Engineer: What surface of the target does this binder cover?

Analyst: A largely helical face of a nucleotide pyrophosphohydrolase from an unclassified Clostridium, with both hydrophobic and charged side chains. The structures here are computed rather than measured, as is every verdict on whether binding rises, falls or holds.

Engineer: The target sequence is: MLGDAIDKLAEYGDETYWRHYVKSSASDLVHLLSKTKEEKKSGKILESADRENFVELLADLIISADALSVSCGLDDSVSKEIKIRLKNI

The starting antibody Fv is: VH: QVQLQQPGSELVRPGASVKLSCKASGYDILIWPMHWVKQRPGQGLEWIGNIDPETGKINYNEKFKRKATLTVDTSSNTAYMELSSLTSEDSAVYFCTVYHGIYWGQGTSVTVSS VL: DVVMTQTPLSLPVSLGDQASISCRSSQSLDDILGNAYLHWYLQKPGQSPKLLIYKVSYRASGVPDRFSGSGSGTDFTLKISRVEAEDLGVYFCSQSSFSPATFGGGTKLEIK

Computed backbone of the complex, before any changes:
């Protein structure tokens, strides 16, 4: 979770707002991943001409997903689940 | 392989209504809001409105609020726009489009003539 | 409504020239995370618009890298580094940051 800034974002928009933001960010990222594979043999993000755009889209997706979890009251449950999945790493 | 399929043309009389279709293929129409755009010959593009097929929420441009009615039929993967009380000013090409305009229908040319 | 002002209205070029098209919005397009939903399209006669650039600077798949977009706030630019014959047509900007979405008036890129 990204701290107090996410609580302010969750006040800025409701669950519907952040759901749409997540959908848009994910769609943009999927599009860019497909484009990268078409333009480079490796399909590797670090070798992509769009590397900086990947940074922005990944950040947007992480931020908006966290804001969505807060907006719908799932943030504690998501945090707990993350800890469970990472326990043996 | 996403495609938005629109009929090529519609000839209609003044005062009538026409219902334009936009059939999505290659994706589930529920993914993105469907937008409709008007273009008169030699003129720019005007946004008419959109419909969110998941929630049914519609946003209209105020200019078209009493002209256009947007619907979606998820079972047929098809969006519709009905234009009412047609006048010659409604003669235009009408496009459907999604996702920043990455996919566009080919447009339906509506001609309003007596 | 957000007014999109596009300049120039007509841009005559020779093949191989660099071209630059400006789009200005009547208010800032930036959202809470700093994204501006400013998009660029090319439309050829009898065709649908084709997306070139979305969200200011993101080049759509299949669009040559001679196309680039930049800007923030209210001022945005599309550049074509070396114009080719296939690039001729009418360019539009649009914003979808605010409802209603609005379009610029268009710029016709044509041969001198």
């Amino acid at each position: 979770m990204l701290g107090d800034a996410i609580d302010k974002l969750a006040e800025y928009g409701d669950e519907t707002y952040w759901r749409h933001y997540v959908k848009s960010s994910a769609s943009d990222l999927v599009h860019l991943l497909s484009k990268t594979k078409e333009e480079k043999k490796s399909g590797k993000i670090l070798e992509s001409a769009d590397r900086e755009n990947f940074v922005e889209l990944l950040a947007d997706l992480i931020i908006s997903a966290d804001a969505l979890s807060v907006s719908c009251g799932l943030d504690d449950s998501v945090s707990k689940e993350i800890k469970i999945r990472l326990k043996n790493i | 392989q996403v495609q938005l399929q629109q009929p090529g043309s519609e000839l209609v009389r003044p005062g009538a209504s026409v219902k334009l279709s936009c059939k999505a293929s290659g994706y589930d129409i529920l993914i993105w809001p469907m937008h409709w755009v008007k273009q008169r010959p030699g003129q720019g593009l005007e946004w008419i409105g959109n419909i969110d097929p998941e929630t049914g929420k519609i946003n209209y441009n105020e200019k078209f609020k009493r002209k256009a009615t947007l619907t979606v039929d998820t079972s047929s993967n098809t969006a519709y726009m009905e234009l009412s009380s047609l006048t010659s000013e409604d003669s235009a090409v009408y496009f459907c489009t999604v996702y920043h305009g990455i996919y566009w229908g080919q447009g339906t040319s509506v001609t309003v003539s007596s | 409504d957000v007014v999109m002002t596009q300049t120039p209205l007509s841009l005559p070029v020779s093949l191989g020239d660099q071209a630059s098209i400006s789009c200005r919005s009547s208010q800032s397009l930036d959202d809470i995370l700093g994204n501006a939903y400013l998009h660029w399209y090319l439309q050829k006669p009898g065709q649908s618009p084709k997306l070139l650039i979305y969200k200011v600077s993101y080049r759509a798949s299949g669009v040559p890298d001679r196309f680039s977009g930049s800007g923030s706030g209210t001022d945005f630019t599309l550049k074509i580094s070396r114009v080719e014959a296939e690039d001729l047509g009418v360019y539009f900007c649009s914003q979808s940051s605010f409802s209603p979405a609005t379009f610029g008036g268009g710029t016709k890129l044509e041969i001198k």

HC and LC mark the binder's heavy and light chain residues, numbered sequentially along each chain. What happens with HC I31V plus LC L33G, Y37F and S57N?

Analyst: The HC I31 backbone hydrogen-bonds to target K23, and LC L33 nestles against target L9, Y21 and I63. LC Y37 and S57 graze target Y21 and N53, respectively. The mutant is predicted to be severely harmful, so the start remains the running best. No reliable binding pose emerges. Stripping the leucine from its hydrophobic patch is a plausible cause, but no substitution is isolated.

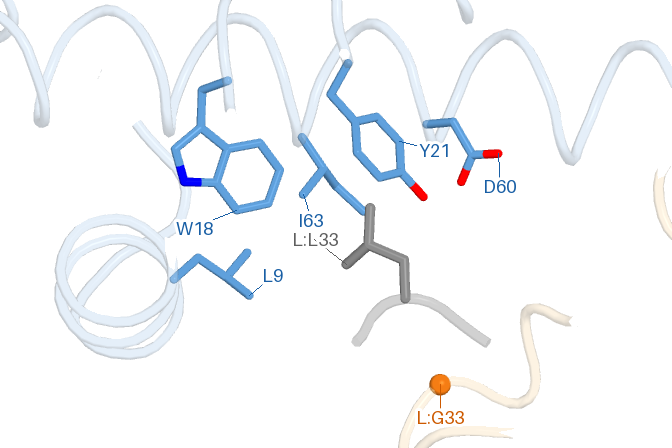
LC L33G, overlaid on the earlier design's pose near target L9, Y21 and I63, with the old side chain gray, the new orange and target residues blue. The close-ups each come from a single predicted structure, whose polar contacts are dashed; some don't hold up in repeat predictions, and the text doesn't count them.

Engineer: What about HC Y99H?

Analyst: The tyrosine lies against target S27, D28 and H31, hydrogen-bonding to the S27 and D28 backbone and the D28 side chain. The substitution is predicted to be beneficial and enters the running best. Histidine keeps a hydrogen bond to target D28 and rests against S24 and S27. The smaller ring may fit better among its present neighbours.

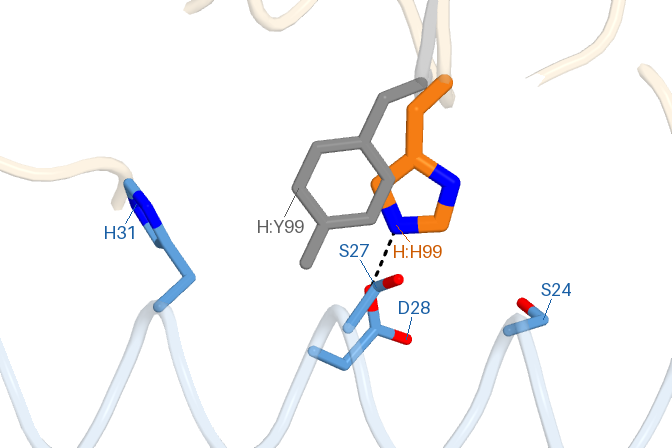
HC Y99H with target S24, S27, D28 and H31.

Engineer: And HC H100L?

Analyst: This histidine hydrogen-bonds to target D28. Leucine is predicted to be strongly deleterious and is dropped. It only brushes D28. HC H99 gains a hydrogen bond to target S27 and LC I32 reaches target W18, but the bonds from HC I31 to target K23 and HC W32 to target S27 disappear. The acidic D28 probably needs a polar partner here.

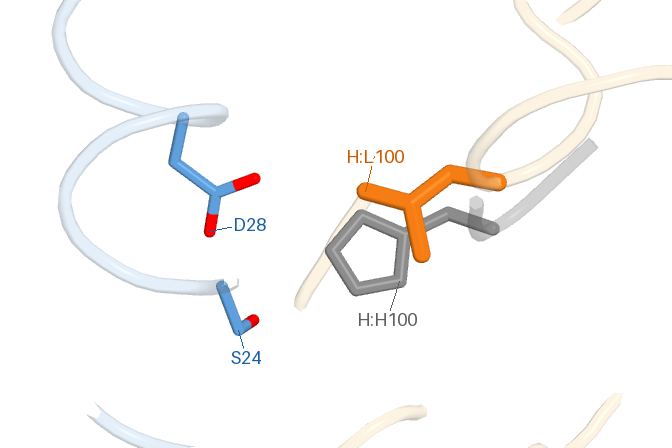
HC H100L with target S24 and D28.

Engineer: How does HC I102L fare?

Analyst: The isoleucine leans on target H31. The swap is predicted to be neutral, leaving the running best unchanged. Leucine makes the same contact, so either branching pattern seems to fit.

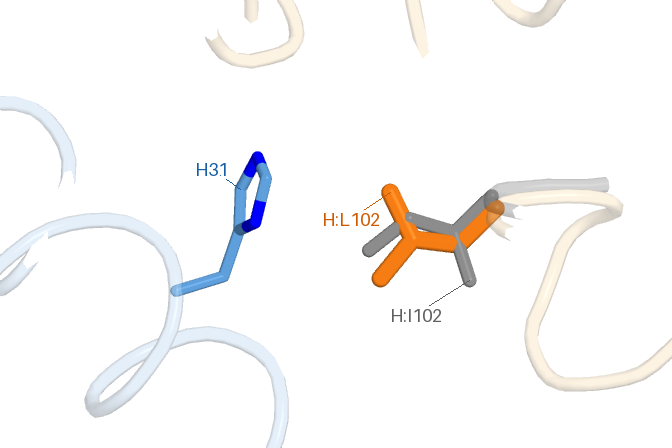
HC I102L with target H31.

Engineer: What does LC Y54K do?

Analyst: This framework tyrosine sits against target D28 and H31. Lysine is predicted to be very harmful and is not kept. The antibody cannot be placed with confidence. Although a positive charge might seem to suit D28, a flexible chain probably cannot replace the ring's broad packing surface.

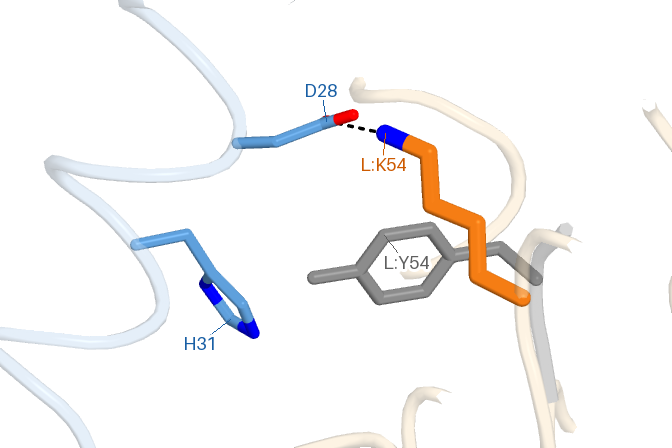
LC Y54K with target D28 and H31.

Engineer: What about HC H100Y?

Analyst: Again the histidine's partner is target D28. This mutant is predicted to be deleterious, so histidine stays. Tyrosine hydrogen-bonds to target S24 and D28 and packs against D28, but HC H99 loses touch with target S24, and HC I31 loses its bond to target K23. The larger ring may unsettle its neighbours in this version of the loop.

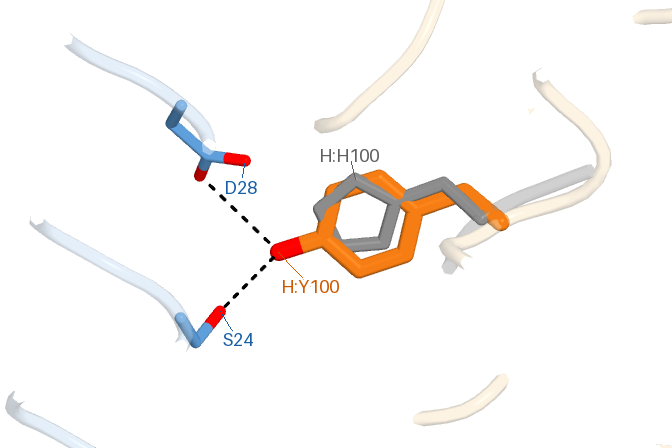
HC H100Y with target S24 and D28.

Engineer: And LC D31N, L33G, S57T and Y58A together?

Analyst: LC D31 hydrogen-bonds to target Y21, and LC L33 covers target L9, Y21 and I63. LC S57 skims target N53, while LC Y58 lies on target N53 and L57 and hydrogen-bonds to E56. The set is predicted to be highly deleterious and is discarded. It yields no trustworthy pose. Removing bulk from two loops probably costs too much packing, though the blame cannot be apportioned.

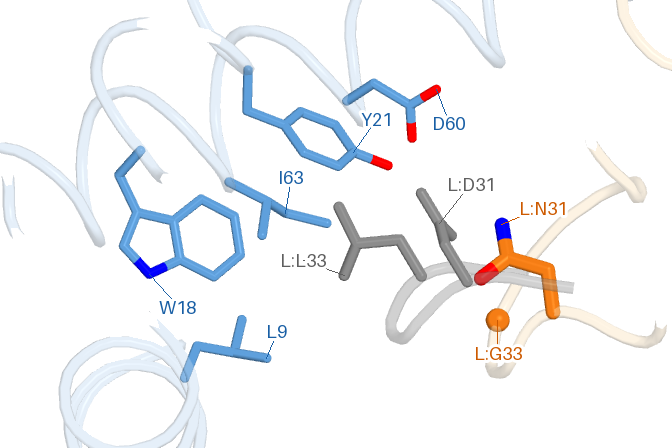
LC L33G and D31N, overlaid on the earlier design's pose near target L9, W18, Y21, D60 and I63.

Engineer: How about HC H99Y, H100Y and I102L with LC Y37F?

Analyst: Both histidines hydrogen-bond to target D28, and HC H99 also touches target S24 and S27. HC I102 meets target H31, and LC Y37 hardly reaches target Y21. The combination is predicted to be helpful, and all four substitutions pass into the running best.

The restored HC Y99 regains its original hydrogen bonds, HC Y100 bonds to target S24 and D28, and HC L102 stays on target H31. LC F37 now packs against target Y21, and LC I32 against target W18. Losing the hydroxyl may let the LC F37 ring settle closer, but no mutant isolates that. Since none of the HC choices was favored singly, their value may depend on their surroundings.

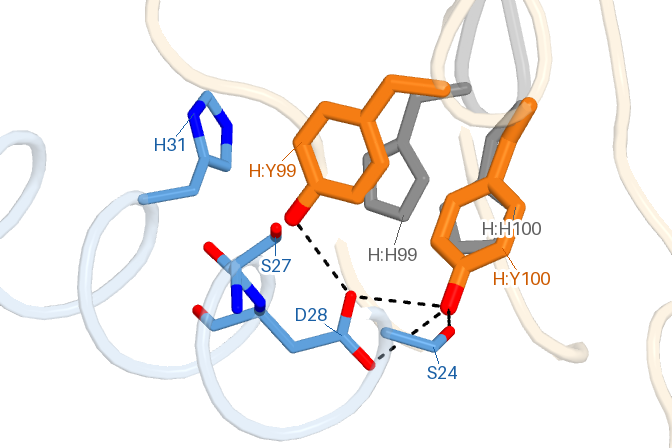
HC H99Y and H100Y with target S24, S27, D28 and H31.

Engineer: What happens with LC P100S?

Analyst: The proline has no persistent contact with the target. Serine is predicted to be beneficial and is carried forward. It makes no lasting contact either, but LC F98 now meets target Y17, and HC E54 meets target H20. Meanwhile LC S61 loses a hydrogen bond to target E38, and LC D65 comes near the similarly charged target E47. The benefit looks indirect, perhaps because removing proline lets the loop adjust.

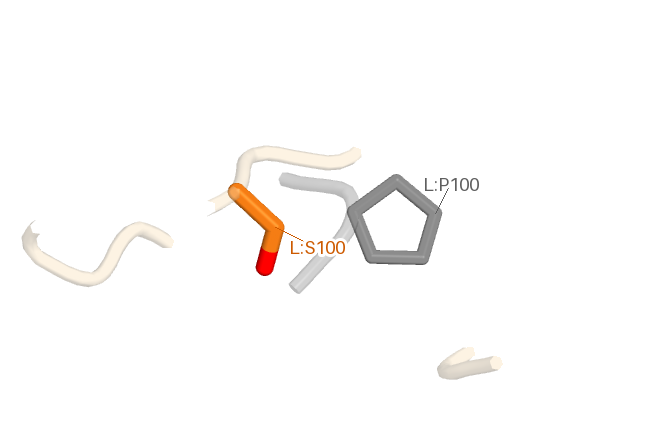
LC P100S, with no target residue near enough to draw.

Engineer: And LC F37H?

Analyst: The phenylalanine rests on target Y21. Histidine is predicted to be harmful, so the running best stands. It holds no steady contact with the target, suggesting that a nonpolar ring suits Y21 better.

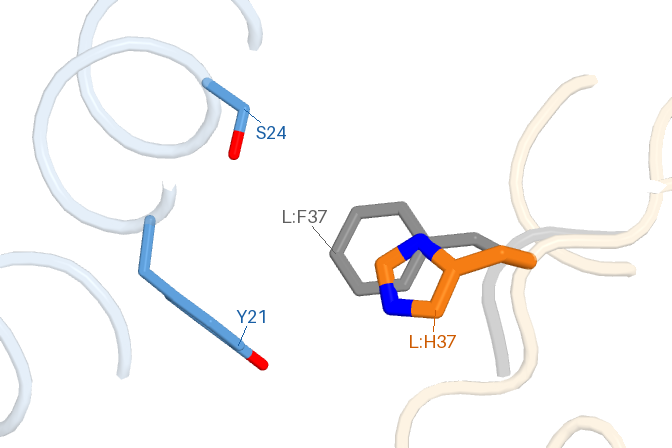
LC F37H with target Y21 and S24.

Engineer: How does LC Y54N fare?

Analyst: The tyrosine still covers target D28 and H31. The substitution is predicted to be deleterious and is left behind. Asparagine hydrogen-bonds to target D28, but HC Y100 loses its hold on that residue, and HC W32 its bond to target S27. As with lysine, a polar group seems a poor replacement for the ring, which may also support neighbouring contacts.

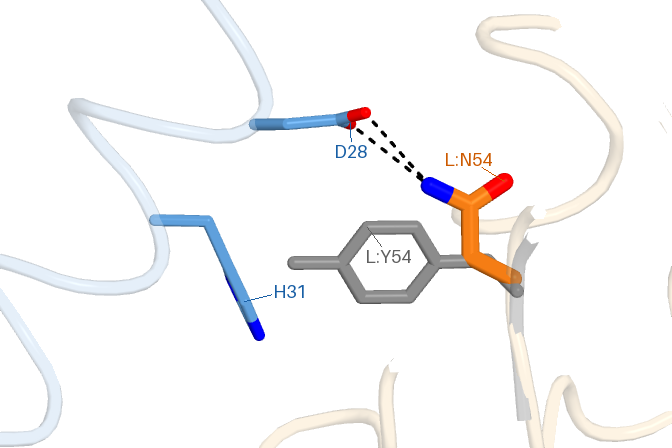
LC Y54N with target D28 and H31.

Engineer: What about HC E54T and Y99R with LC Y58Q and S61D?

Analyst: HC E54 forms salt bridges with target R19 and K23, and HC Y99 hydrogen-bonds to target S27 and D28. LC Y58 contacts target N53, E56 and L57, and LC S61 contacts target H31 and K35. This mutant is predicted to be severely harmful and is set aside.

HC R99 forms a salt bridge with target D28, as does HC D52 with target R19, while LC Q58 and D61 hydrogen-bond to target N53 and H31, respectively. However, HC T54 scarcely reaches the basic pair, the LC Y58 packing is gone, and HC Y100, HC L102 and LC Y54 lose packing around target D28 and H31. Together those losses probably outweigh the new polar contacts.

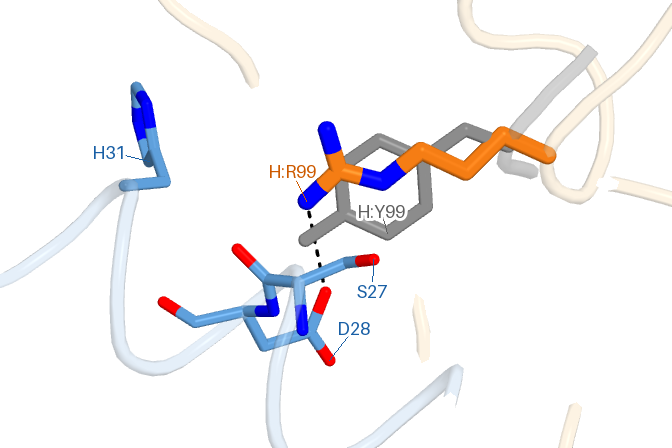
HC Y99R with target S27, D28 and H31.

Engineer: What does HC I31Y do?

Analyst: The isoleucine hydrogen-bonds to target K23 through its backbone. Tyrosine is predicted to be harmless, with no clear gain, and is not adopted. It keeps that bond, packs against K23 and hydrogen-bonds to target S27. The contacts do not explain why these additions bring no benefit.

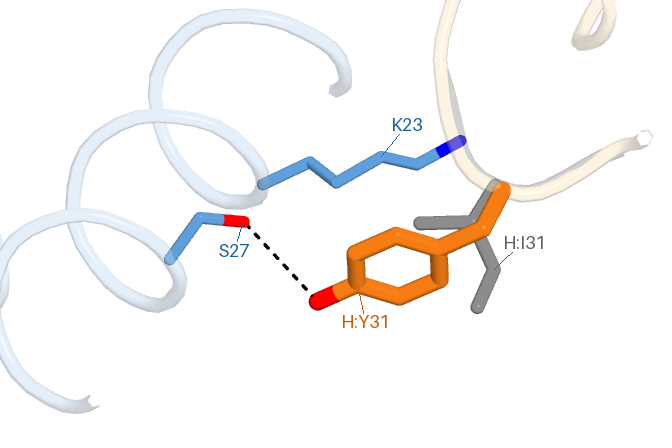
HC I31Y with target K23 and S27.

Engineer: And HC Y99F?

Analyst: The tyrosine lies on target S27 and hydrogen-bonds to the S27 and D28 backbone and the D28 side chain. Removing its hydroxyl is predicted to be neutral, and tyrosine stays. Phenylalanine gives up those bonds but packs against target S27 and H31, so the ring may matter more than the hydroxyl.

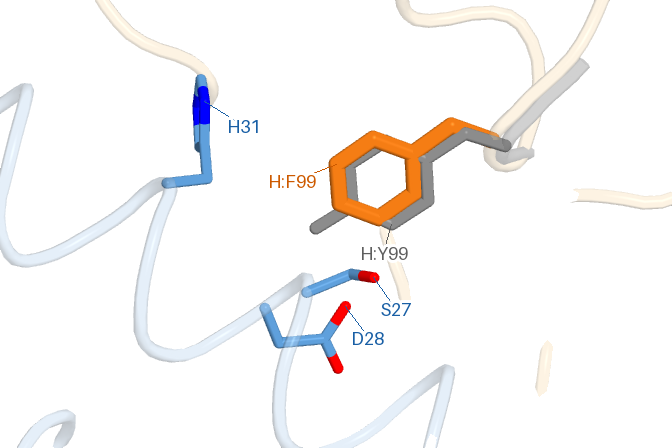
HC Y99F with target S27, D28 and H31.

Engineer: How about HC P53Q?

Analyst: The proline touches target H20. Glutamine is predicted to be neutral, so the running best is unchanged. It has no stable target contact, which suggests that the proline's contribution is small.

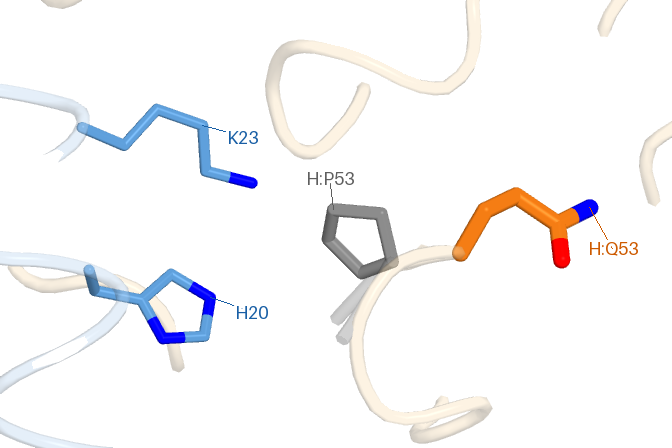
HC P53Q with target H20 and K23.

Engineer: Which design comes out best overall?

Analyst: The one carrying HC H100Y and I102L with LC Y37F and P100S, with HC position 99 back at tyrosine. It is predicted to be far better than the start, and its interface is modelled with confidence. Its sequence is: VH: QVQLQQPGSELVRPGASVKLSCKASGYDILIWPMHWVKQRPGQGLEWIGNIDPETGKINYNEKFKRKATLTVDTSSNTAYMELSSLTSEDSAVYFCTVYYGLYWGQGTSVTVSS VL: DVVMTQTPLSLPVSLGDQASISCRSSQSLDDILGNAFLHWYLQKPGQSPKLLIYKVSYRASGVPDRFSGSGSGTDFTLKISRVEAEDLGVYFCSQSSFSSATFGGGTKLEIK

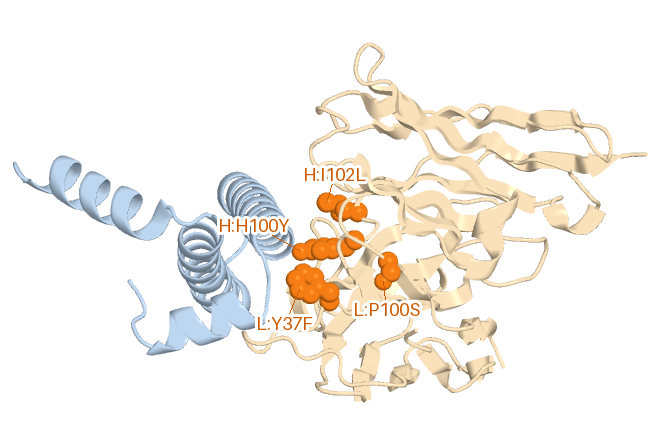
The whole final complex, with the target pale blue, the binder pale orange and side chains that differ from the start as orange spheres.

Engineer: So what does this target want from a binder?

Analyst: Around target S27, D28 and H31, the predictions favor rings at HC 99 and LC 54, a hydrogen-bonding ring at HC 100, and leucine or isoleucine at HC 102. Whether histidine or tyrosine serves better at HC 99 and 100 appears to depend on the accompanying substitutions.

At target Y21 and its hydrophobic neighbours, the favored design places nonpolar LC I32, L33 and F37, with hydrogen bonds from LC D31 and N35. Serine is preferred to proline at LC 100. The design also keeps acidic HC E54 against target R19 and K23, basic LC K55 against target D28 and D60, and aromatic LC Y58 against target N53 and L57, though none of these three is tested alone.

The predictions argue against leucine at HC 100, histidine at LC 37, lysine or asparagine at LC 54, and combinations that strip packing from LC 33 or 58. A new hydrogen bond or salt bridge should not be expected to repay lost packing on this surface.